The target is archaeal translation initiation factor 2 subunit beta: MAEYDYDELLNRAQNEVKDPEKTQKSRFEIPKADVYKEGNVTIINNLLTIAKKFNRDPDHLIKFLADKLGTSGKKKDEKASFKGSFSQNYINNRIKEYTETYLFCYECKSPDTRFVKVDDVKMLKCDACGARKSLQSVTK

The starting nanobody, numbered sequentially, is: QLQLVESGGGLVQAGGSLRLSCTASGSFNPVGWFRQGPGKEREFVAYISPKTGRTYYADSVKGRFTISRDNAKNTLYLQMNSLKSEDTAVYYCAAQPSPDSYEEVWGKGTRVTVSS

Computed backbone of the complex, before any changes:
């Protein structure tokens, strides 16, 4: 494949669109967890801020994290605490997993999704493409 | 509990403009407008994503209506330009009761009448 001027092509791509799928995810940035440890307890200082960014109930995110970490968690103020010692990187990977399960559309990867209930079935509905995904088929 | 109060409706001549407002009590945000015309089912009008700020419109209003939000006032707006008689309806503001609620809550509505 013949290449044109690489620097000029890169400048044009950066001014409009990079990788459309990556750009869409990059434009919706997932906040990094602010994690510190106190004894055998891991604390996420900004848990509620993260949940607000996702437009999700912080209790839903805390339950997901508790289940994935194999421990118990509770909310206090803007923070969440979990029994056990977990690294910030491990926590951030579980939060990324949450977004892939409950936030990003399975079809178009848009973050403009919401929980809906249709005939007692809980679903993730995408407002960008209209796709629906049963939440019962993806939870565990 | 959540209360949604719509305002700004009224009588307007075709080609005119109106601006609707919706104010929510509590900590969550109204995000959408729906309408119900005489003898018709309720239909989607506009939505603004609380995550991205992106806007979505029904084809029948695209280019004429603009949804916007003032987060400081917890208020949702619908600017309606170039109004047509078929825009005559009761306009409803919608919000979820909480971020992961599976149900939507509706306001009482505000009436818009477009006369020729």
């Amino acid at each position: 494949m013949a290449e044109y001027d690489y620097d000029e092509l890169l400048n044009r791509a950066q001014n409009e669109v990079k990788d459309p799928e990556k750009t869409q995810k990059s434009r919706f940035e997932i906040p990094k967890a602010d994690v510190y440890k106190e004894g055998n307890v891991t604390i996420i200082n900004n848990l509620l801020t993260i949940a607000k960014k996702f437009n999700r109930d912080p209790d839903h995110l805390i339950k997901f994290l508790a289940d994935k970490l194999g421990t118990s968690g509770k909310k206090k103020d803007e923070k969440a605490s979990f029994k056990g010692s977990f690294s910030q990187n491990y926590i951030n990977n579980r939060i990324k997993e949450y977004t892939e399960t409950y936030l990003f559309c399975y079809e178009c990867k848009s973050p403009d999704t919401r929980f809906v209930k249709v005939d007692d079935v809980k679903m993730l509905k995408c407002d960008a493409c209209g796709a629906r995904k049963s939440l019962q088929s993806v939870t565990k | 509990q959540l209360q949604l109060v719509e305002s700004g409706g009224g009588l307007v001549q075709a080609g005119g403009s109106l601006r609707l407002s919706c104010t929510a009590s509590g900590s969550f945000n109204p995000v959408g407008w729906f309408r119900q015309g005489p003898g018709k089912e309720r239909e989607f009008v506009a939505y603004i994503s609380p995550k991205t700020g992106r806007t979505y419109y029904a084809d029948s209003v695209k280019g004429r209506f603009t949804i916007s939000r003032d987060n400081a006032k917890n208020t949702l707006y619908l600017q309606m330009n170039s109004l047509k008689s078929e825009d005559t309806a009761v306009y409803y503001c919608a919000a979820q009761p909480s971020p992961d609620s599976y149900e939507e809550v509706w306001g009482k509505g505000t009436r818009v009448t477009v006369s020729s």

All structures and binding outcomes here are computed predictions, and none has been measured.

## Round 1: Position 104

What does E104→S do in the binder's CDR3 loop? It ranks far lower, so the starting design remains the template, our running best. E104 forms a salt bridge with target R114, which a short, neutral serine probably cannot replace. The variant has no reliable pose.

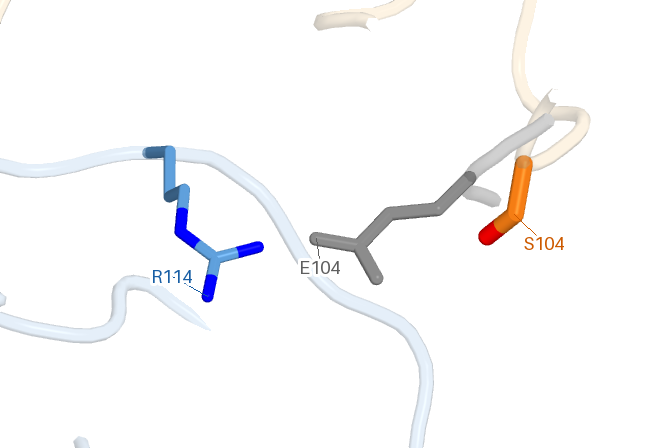
E104→S beside target R114, with the old side chain gray, the new one orange and the target blue. Dashes in these pictures mark polar contacts in a single prediction; a bond that most other predictions lack is treated as absent in the text.

## Round 2: Positions 50 and 51

What about P50→V with K51→I in CDR2? Predicted affinity is far higher, and this becomes the template. Valine touches target N55, as proline did. Isoleucine gives up lysine's hydrogen bond to the target's T113 backbone and its L103 contact, but keeps F54, N55 and P111 and gains F28. Burying a hydrophobic group and removing a positive charge near target R56 plausibly help, though neither swap is tested alone.

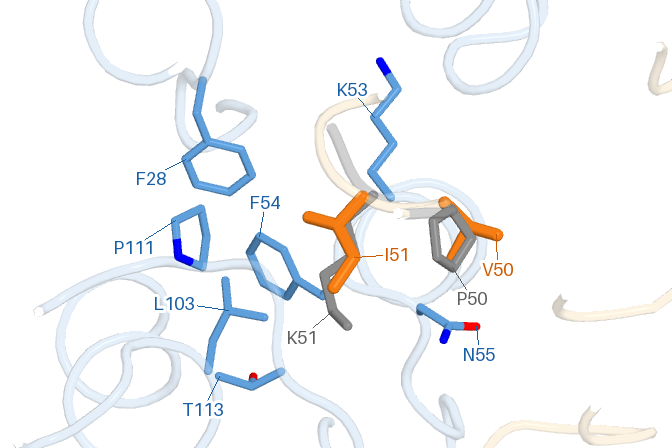
P50→V and K51→I among target F28, F54, N55 and P111.

## Round 3: An acid at 51

How does I51→E fare? It ranks far lower and cannot be placed confidently. The target's F28 and F54, which isoleucine rests against, likely make poor neighbours for a carboxylate.

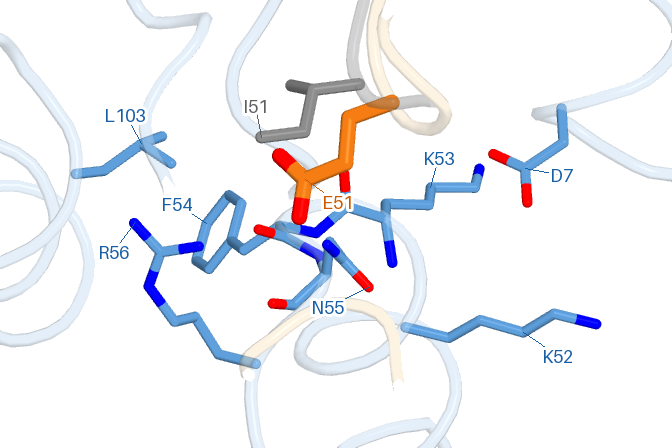
I51→E near target K53, F54, N55 and R56.

## Round 4: Positions 52 and 54

What follows from T52→A with R54→D, further along CDR2? Predicted affinity is far lower, with no dependable pose. In the template, T52 hydrogen-bonds to target D112, and R54 to the backbone of target Q24. Losing those bonds, or bringing an acid near D112, could be responsible.

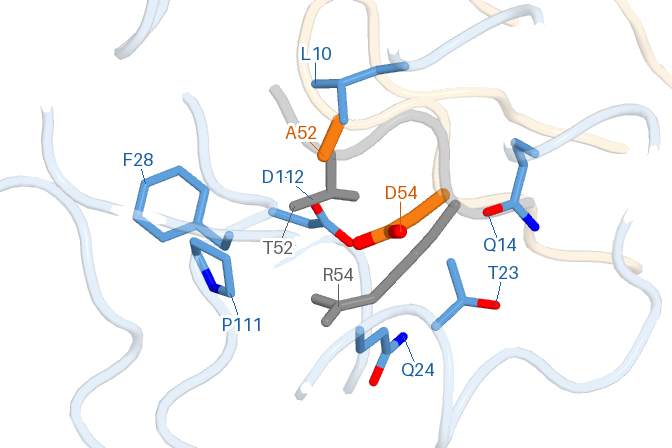
T52→A and R54→D with target Q24 and D112.

## Round 5: An amide at 51

And the uncharged swap I51→N? It also ranks far lower, leaving the pose uncertain. Asparagine is close to isoleucine in size, so polarity against the target's phenylalanines seems to be the trouble.

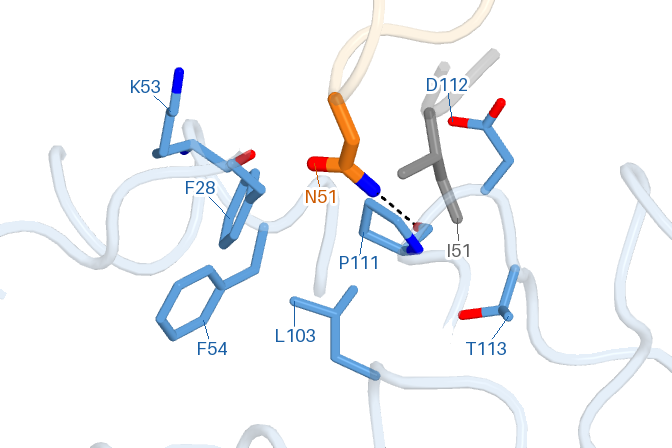
I51→N near target F28, F54 and P111.

## Round 6: Positions 100 and 104

What happens with D100→Y and E104→Y in CDR3? The pair ranks far lower. Y100 removes a like charge beside target D57 and touches R56 through P58, but Y104 merely leans on target R114, without the salt bridge. The binder shifts, its Q96 losing a hydrogen bond and its P99 leaving target N55 and R56. These losses probably outweigh any relief.

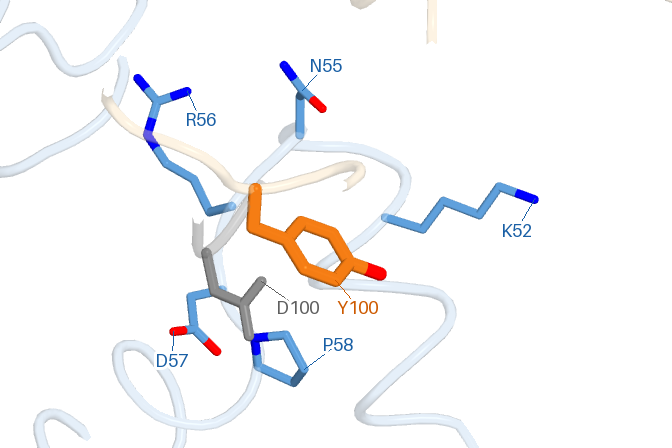
D100→Y beside target R56, D57 and P58.

## Round 7: Positions 51 and 99

How do I51→Y and P99→Y compare with the template? Predicted affinity is far lower, and no trustworthy pose emerges. I51 had fitted against the target's phenylalanines, and P99 against target N55 and R56. Tyrosine may be too bulky at either site.

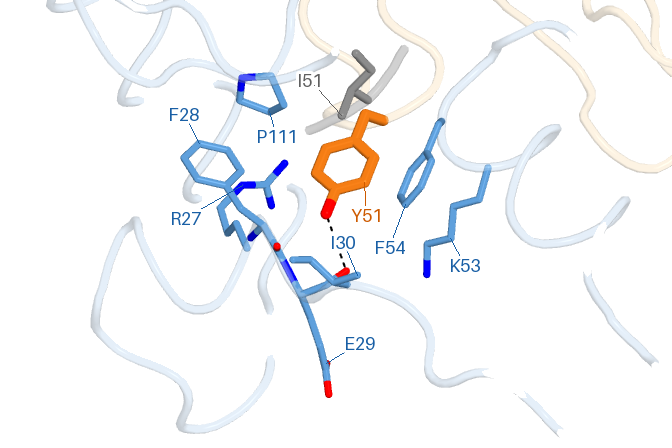
I51→Y near target F28, I30 and F54.

## Round 8: Positions 29 and 100

What comes of N29→Y in CDR1 together with D100→N? The rank is about the same, and the template stays. Y29 touches target N55 but loses the hydrogen bond to it. N100 sheds the charge beside target D57 and bonds to its backbone. Gain and loss may cancel.

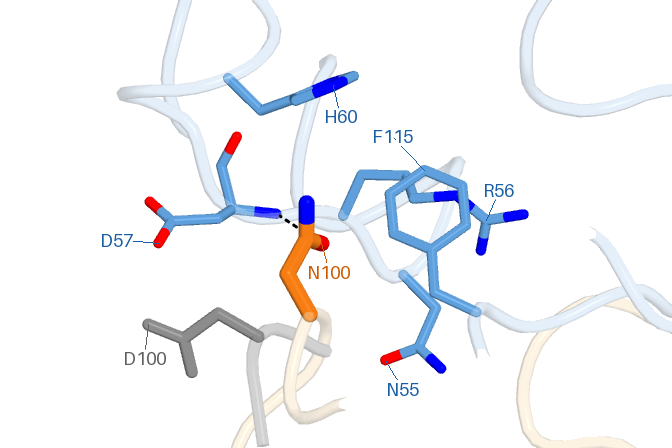
D100→N with target D57 and F115.

## Round 9: Positions 29 and 100 again

What if N29→Y comes with D100→G instead? This ranks higher and becomes the template. Y29 only grazes target N55, while G100 bonds to it backbone to backbone. The pose shifts: binder Q96 moves its hydrogen bond from target F115 to N55, and binder Y102 loses its backbone bond to target K117. Only position 100 differs from round 8, so glycine makes that difference, perhaps by letting the loop approach more closely.

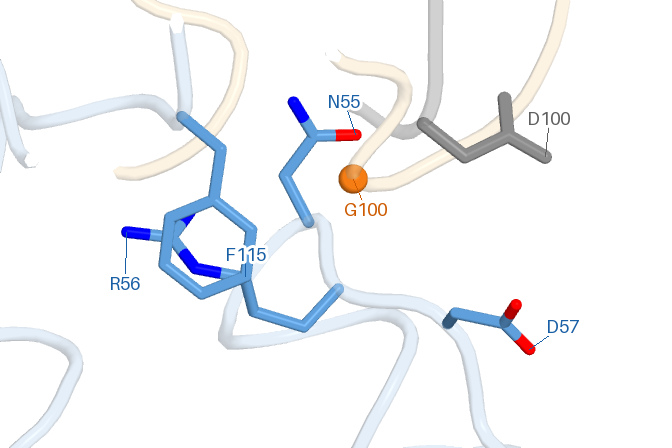
D100→G beside target N55, R56 and D57.

## Round 10: Positions 31 and 102

What do the larger side chains of V31→Y and Y102→W bring? Predicted affinity is essentially unchanged, and neither is kept. In CDR1, Y31 adds a hydrogen bond to target R114. W102 covers much the same target strands as tyrosine and restores the backbone bond to K117. Losses elsewhere, including binder P99's contact with target R56, may offset this.

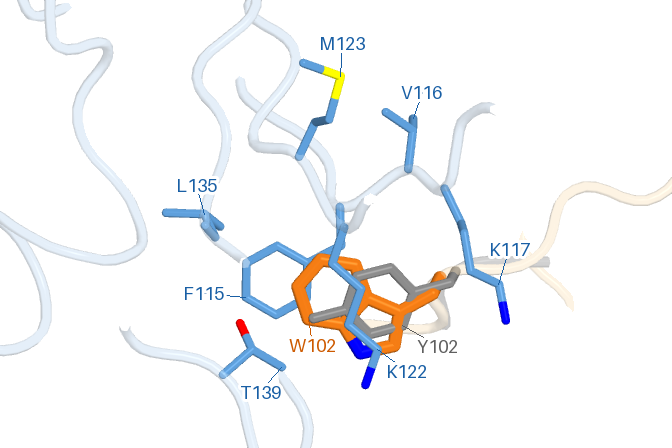
Y102→W against target F115, V116, K117, K122 and L135.

## Round 11: The hydroxyl at 47

What is the effect of the framework swap Y47→F? The design ranks higher and is the new template. The ring still meets target D127, though its hydrogen bond is gone, and binder Y56 now touches D127 too. Perhaps the hydroxyl's bond did not repay the cost of shedding water.

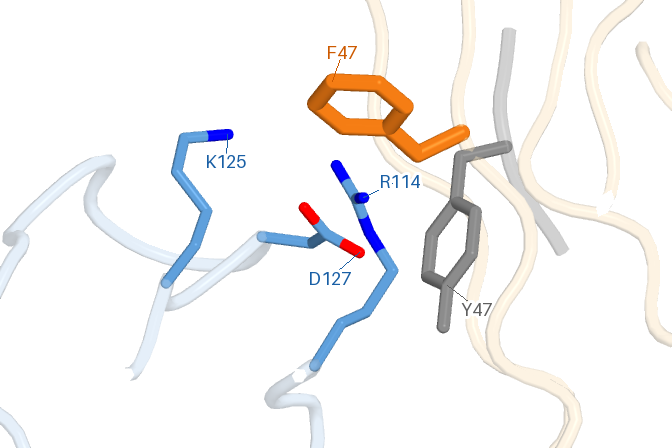
Y47→F near target R114, K125 and D127.

## Round 12: A charge at 47

Where does F47→R land? It ranks about level, so F47 stays. Arginine gains a salt bridge with target D127 but sits near the positive target R114, and the two effects plausibly balance.

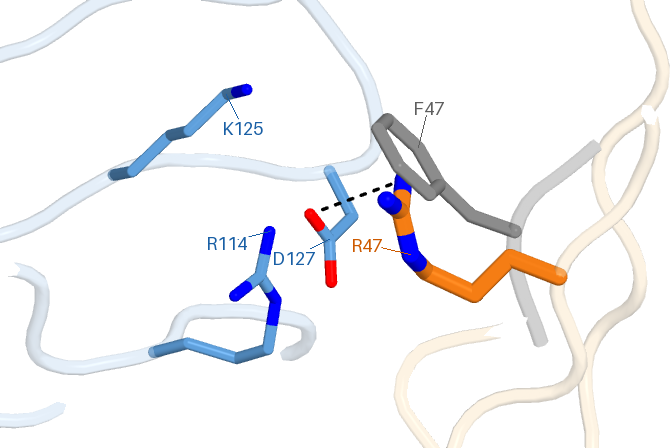
F47→R with target R114, K125 and D127.

## Round 13: Positions 52 and 54 again

Suppose T52→R and R54→Q move an arginine along CDR2? Predicted affinity is lower. R52 takes over the salt bridge to target D112 that R54 makes in this template, and bonds to the backbone of target S26. However, threonine's hydrogen bond to D112 is gone, and Q54 only brushes the target, losing the bond to Q24. The original pair apparently shares the work better.

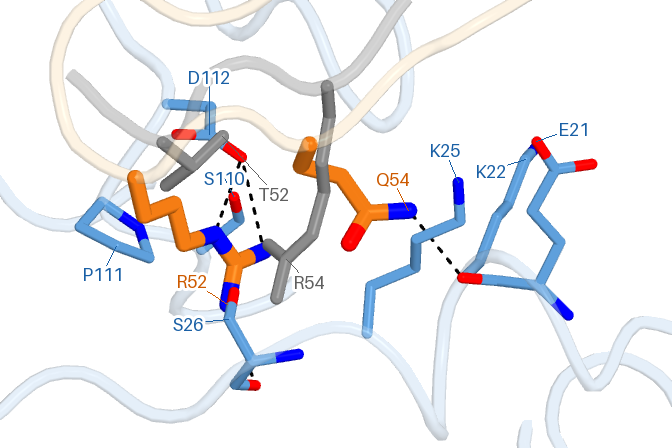
T52→R and R54→Q among target K22, S26, P111 and D112.

## Round 14: Positions 51 and 100

How does the binder respond to I51→N with G100→N? It ranks far lower, without a reliable pose. The swaps remove isoleucine from the target's phenylalanines and replace the glycine bonded to target N55. Round 5 suggests that I51→N could suffice, so the effect of N100 is unclear.

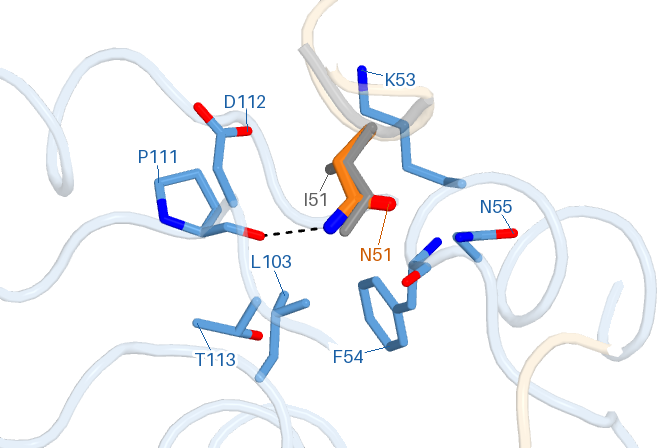
I51→N near target F54, N55 and P111.

## Round 15: Positions 47 and 49

What should we expect from F47→G with S49→D? Predicted affinity is far lower. Glycine loses the ring's contact with target D127. Aspartate replaces serine's hydrogen bond to target D112 with a negative charge near both acids, a likely repulsion. Binder I51 also slips off target F28 and F54.

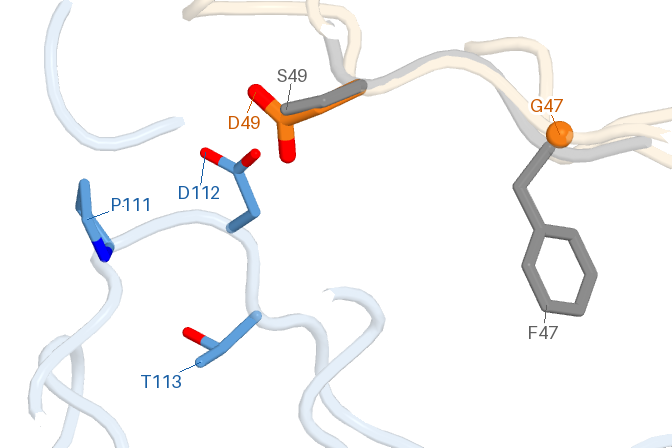
F47→G and S49→D with target P111, D112 and T113.

## Round 16: Positions 29 and 99

Where do Y29→S and P99→Y leave the design? It ranks far lower. S29 gives up only a marginal contact. Y99 retains the backbone bond to target D57 but moves from N55 and R56 to K52 and P58, while binder V31, R54 and Y56 each lose an interaction. Proline may help seat the binder, though this pair cannot isolate its role.

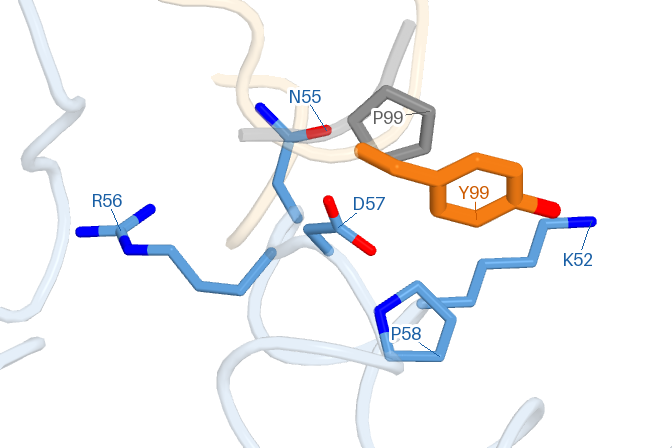
P99→Y near target K52, N55, R56, D57 and P58.

## Round 17: Positions 56 and 103

What about Y56→F, just past CDR2, with E103→H in CDR3? Predicted affinity is far lower. F56 still lies against target D112, D127 and A128 but cannot hydrogen-bond to D112. H103 loses the salt bridge to target K117, and binder R54 lets go of target Q24 and D112. These polar losses probably add up.

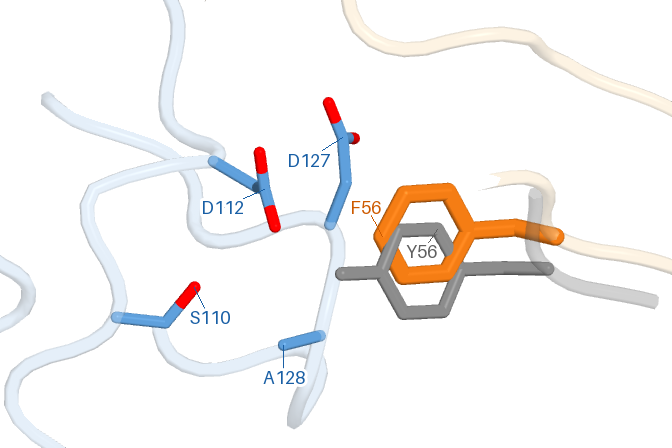
Y56→F beside target D112, D127 and A128.

## Round 18: Positions 31 and 47

How do V31→M and F47→Y work out together? They rank lower. Methionine loses valine's contact with target R114. Y47 touches target R114 and D127 without regaining its old hydrogen bond, so its hydroxyl may bring cost without benefit. Binder R54 also loses its bond to target Q24.

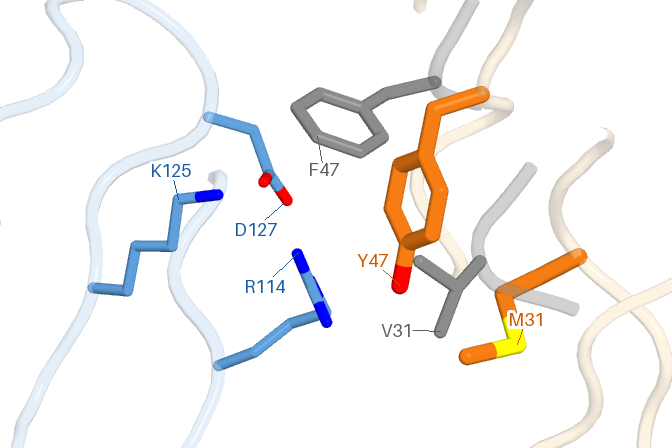
V31→M and F47→Y with target R114, K125 and D127.

## What the target favors

The best design is the round 11 template, which carries N29→Y, Y47→F, P50→V, K51→I and D100→G. It ranks far higher than the start and has a confidently predicted interface: QLQLVESGGGLVQAGGSLRLSCTASGSFYPVGWFRQGPGKEREFVAFISVITGRTYYADSVKGRFTISRDNAKNTLYLQMNSLKSEDTAVYYCAAQPSPGSYEEVWGKGTRVTVSS

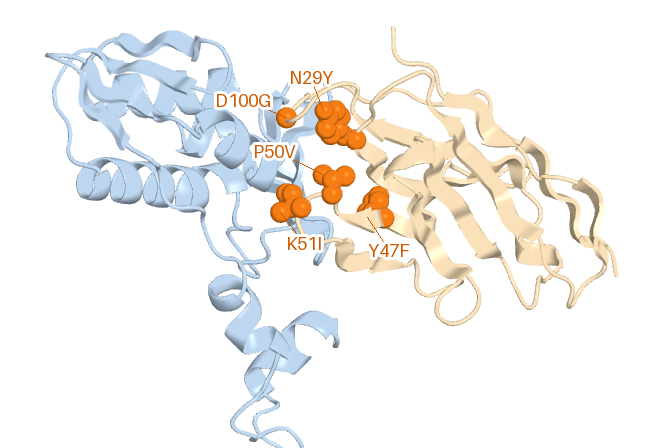
The final complex, with the target pale blue, the binder pale orange and the changed side chains as orange spheres.

The predictions favor a compact hydrophobic residue at binder position 51, facing target F28 and F54, with isoleucine accompanied by V50. Around target D112 they favor hydrogen-bond donors at binder S49, T52 and Y56, plus the positive R54. At position 47, phenylalanine suits target D127 better than tyrosine, and arginine does about as well as phenylalanine.

In CDR3, the preferred design sets Q96, P99 and a small G100 against the target's N55 loop. It keeps an aromatic ring at 102 and acids at 103 and 104 for target K117 and R114, with binder V31 also touching R114.

The predictions argue against polar residues at 51 and against losing the acid at 104. With less certainty, because the swaps came in pairs, they also disfavor acids near target D112, removing its hydrogen-bond partners, and bulky rings at binder positions 51 or 99.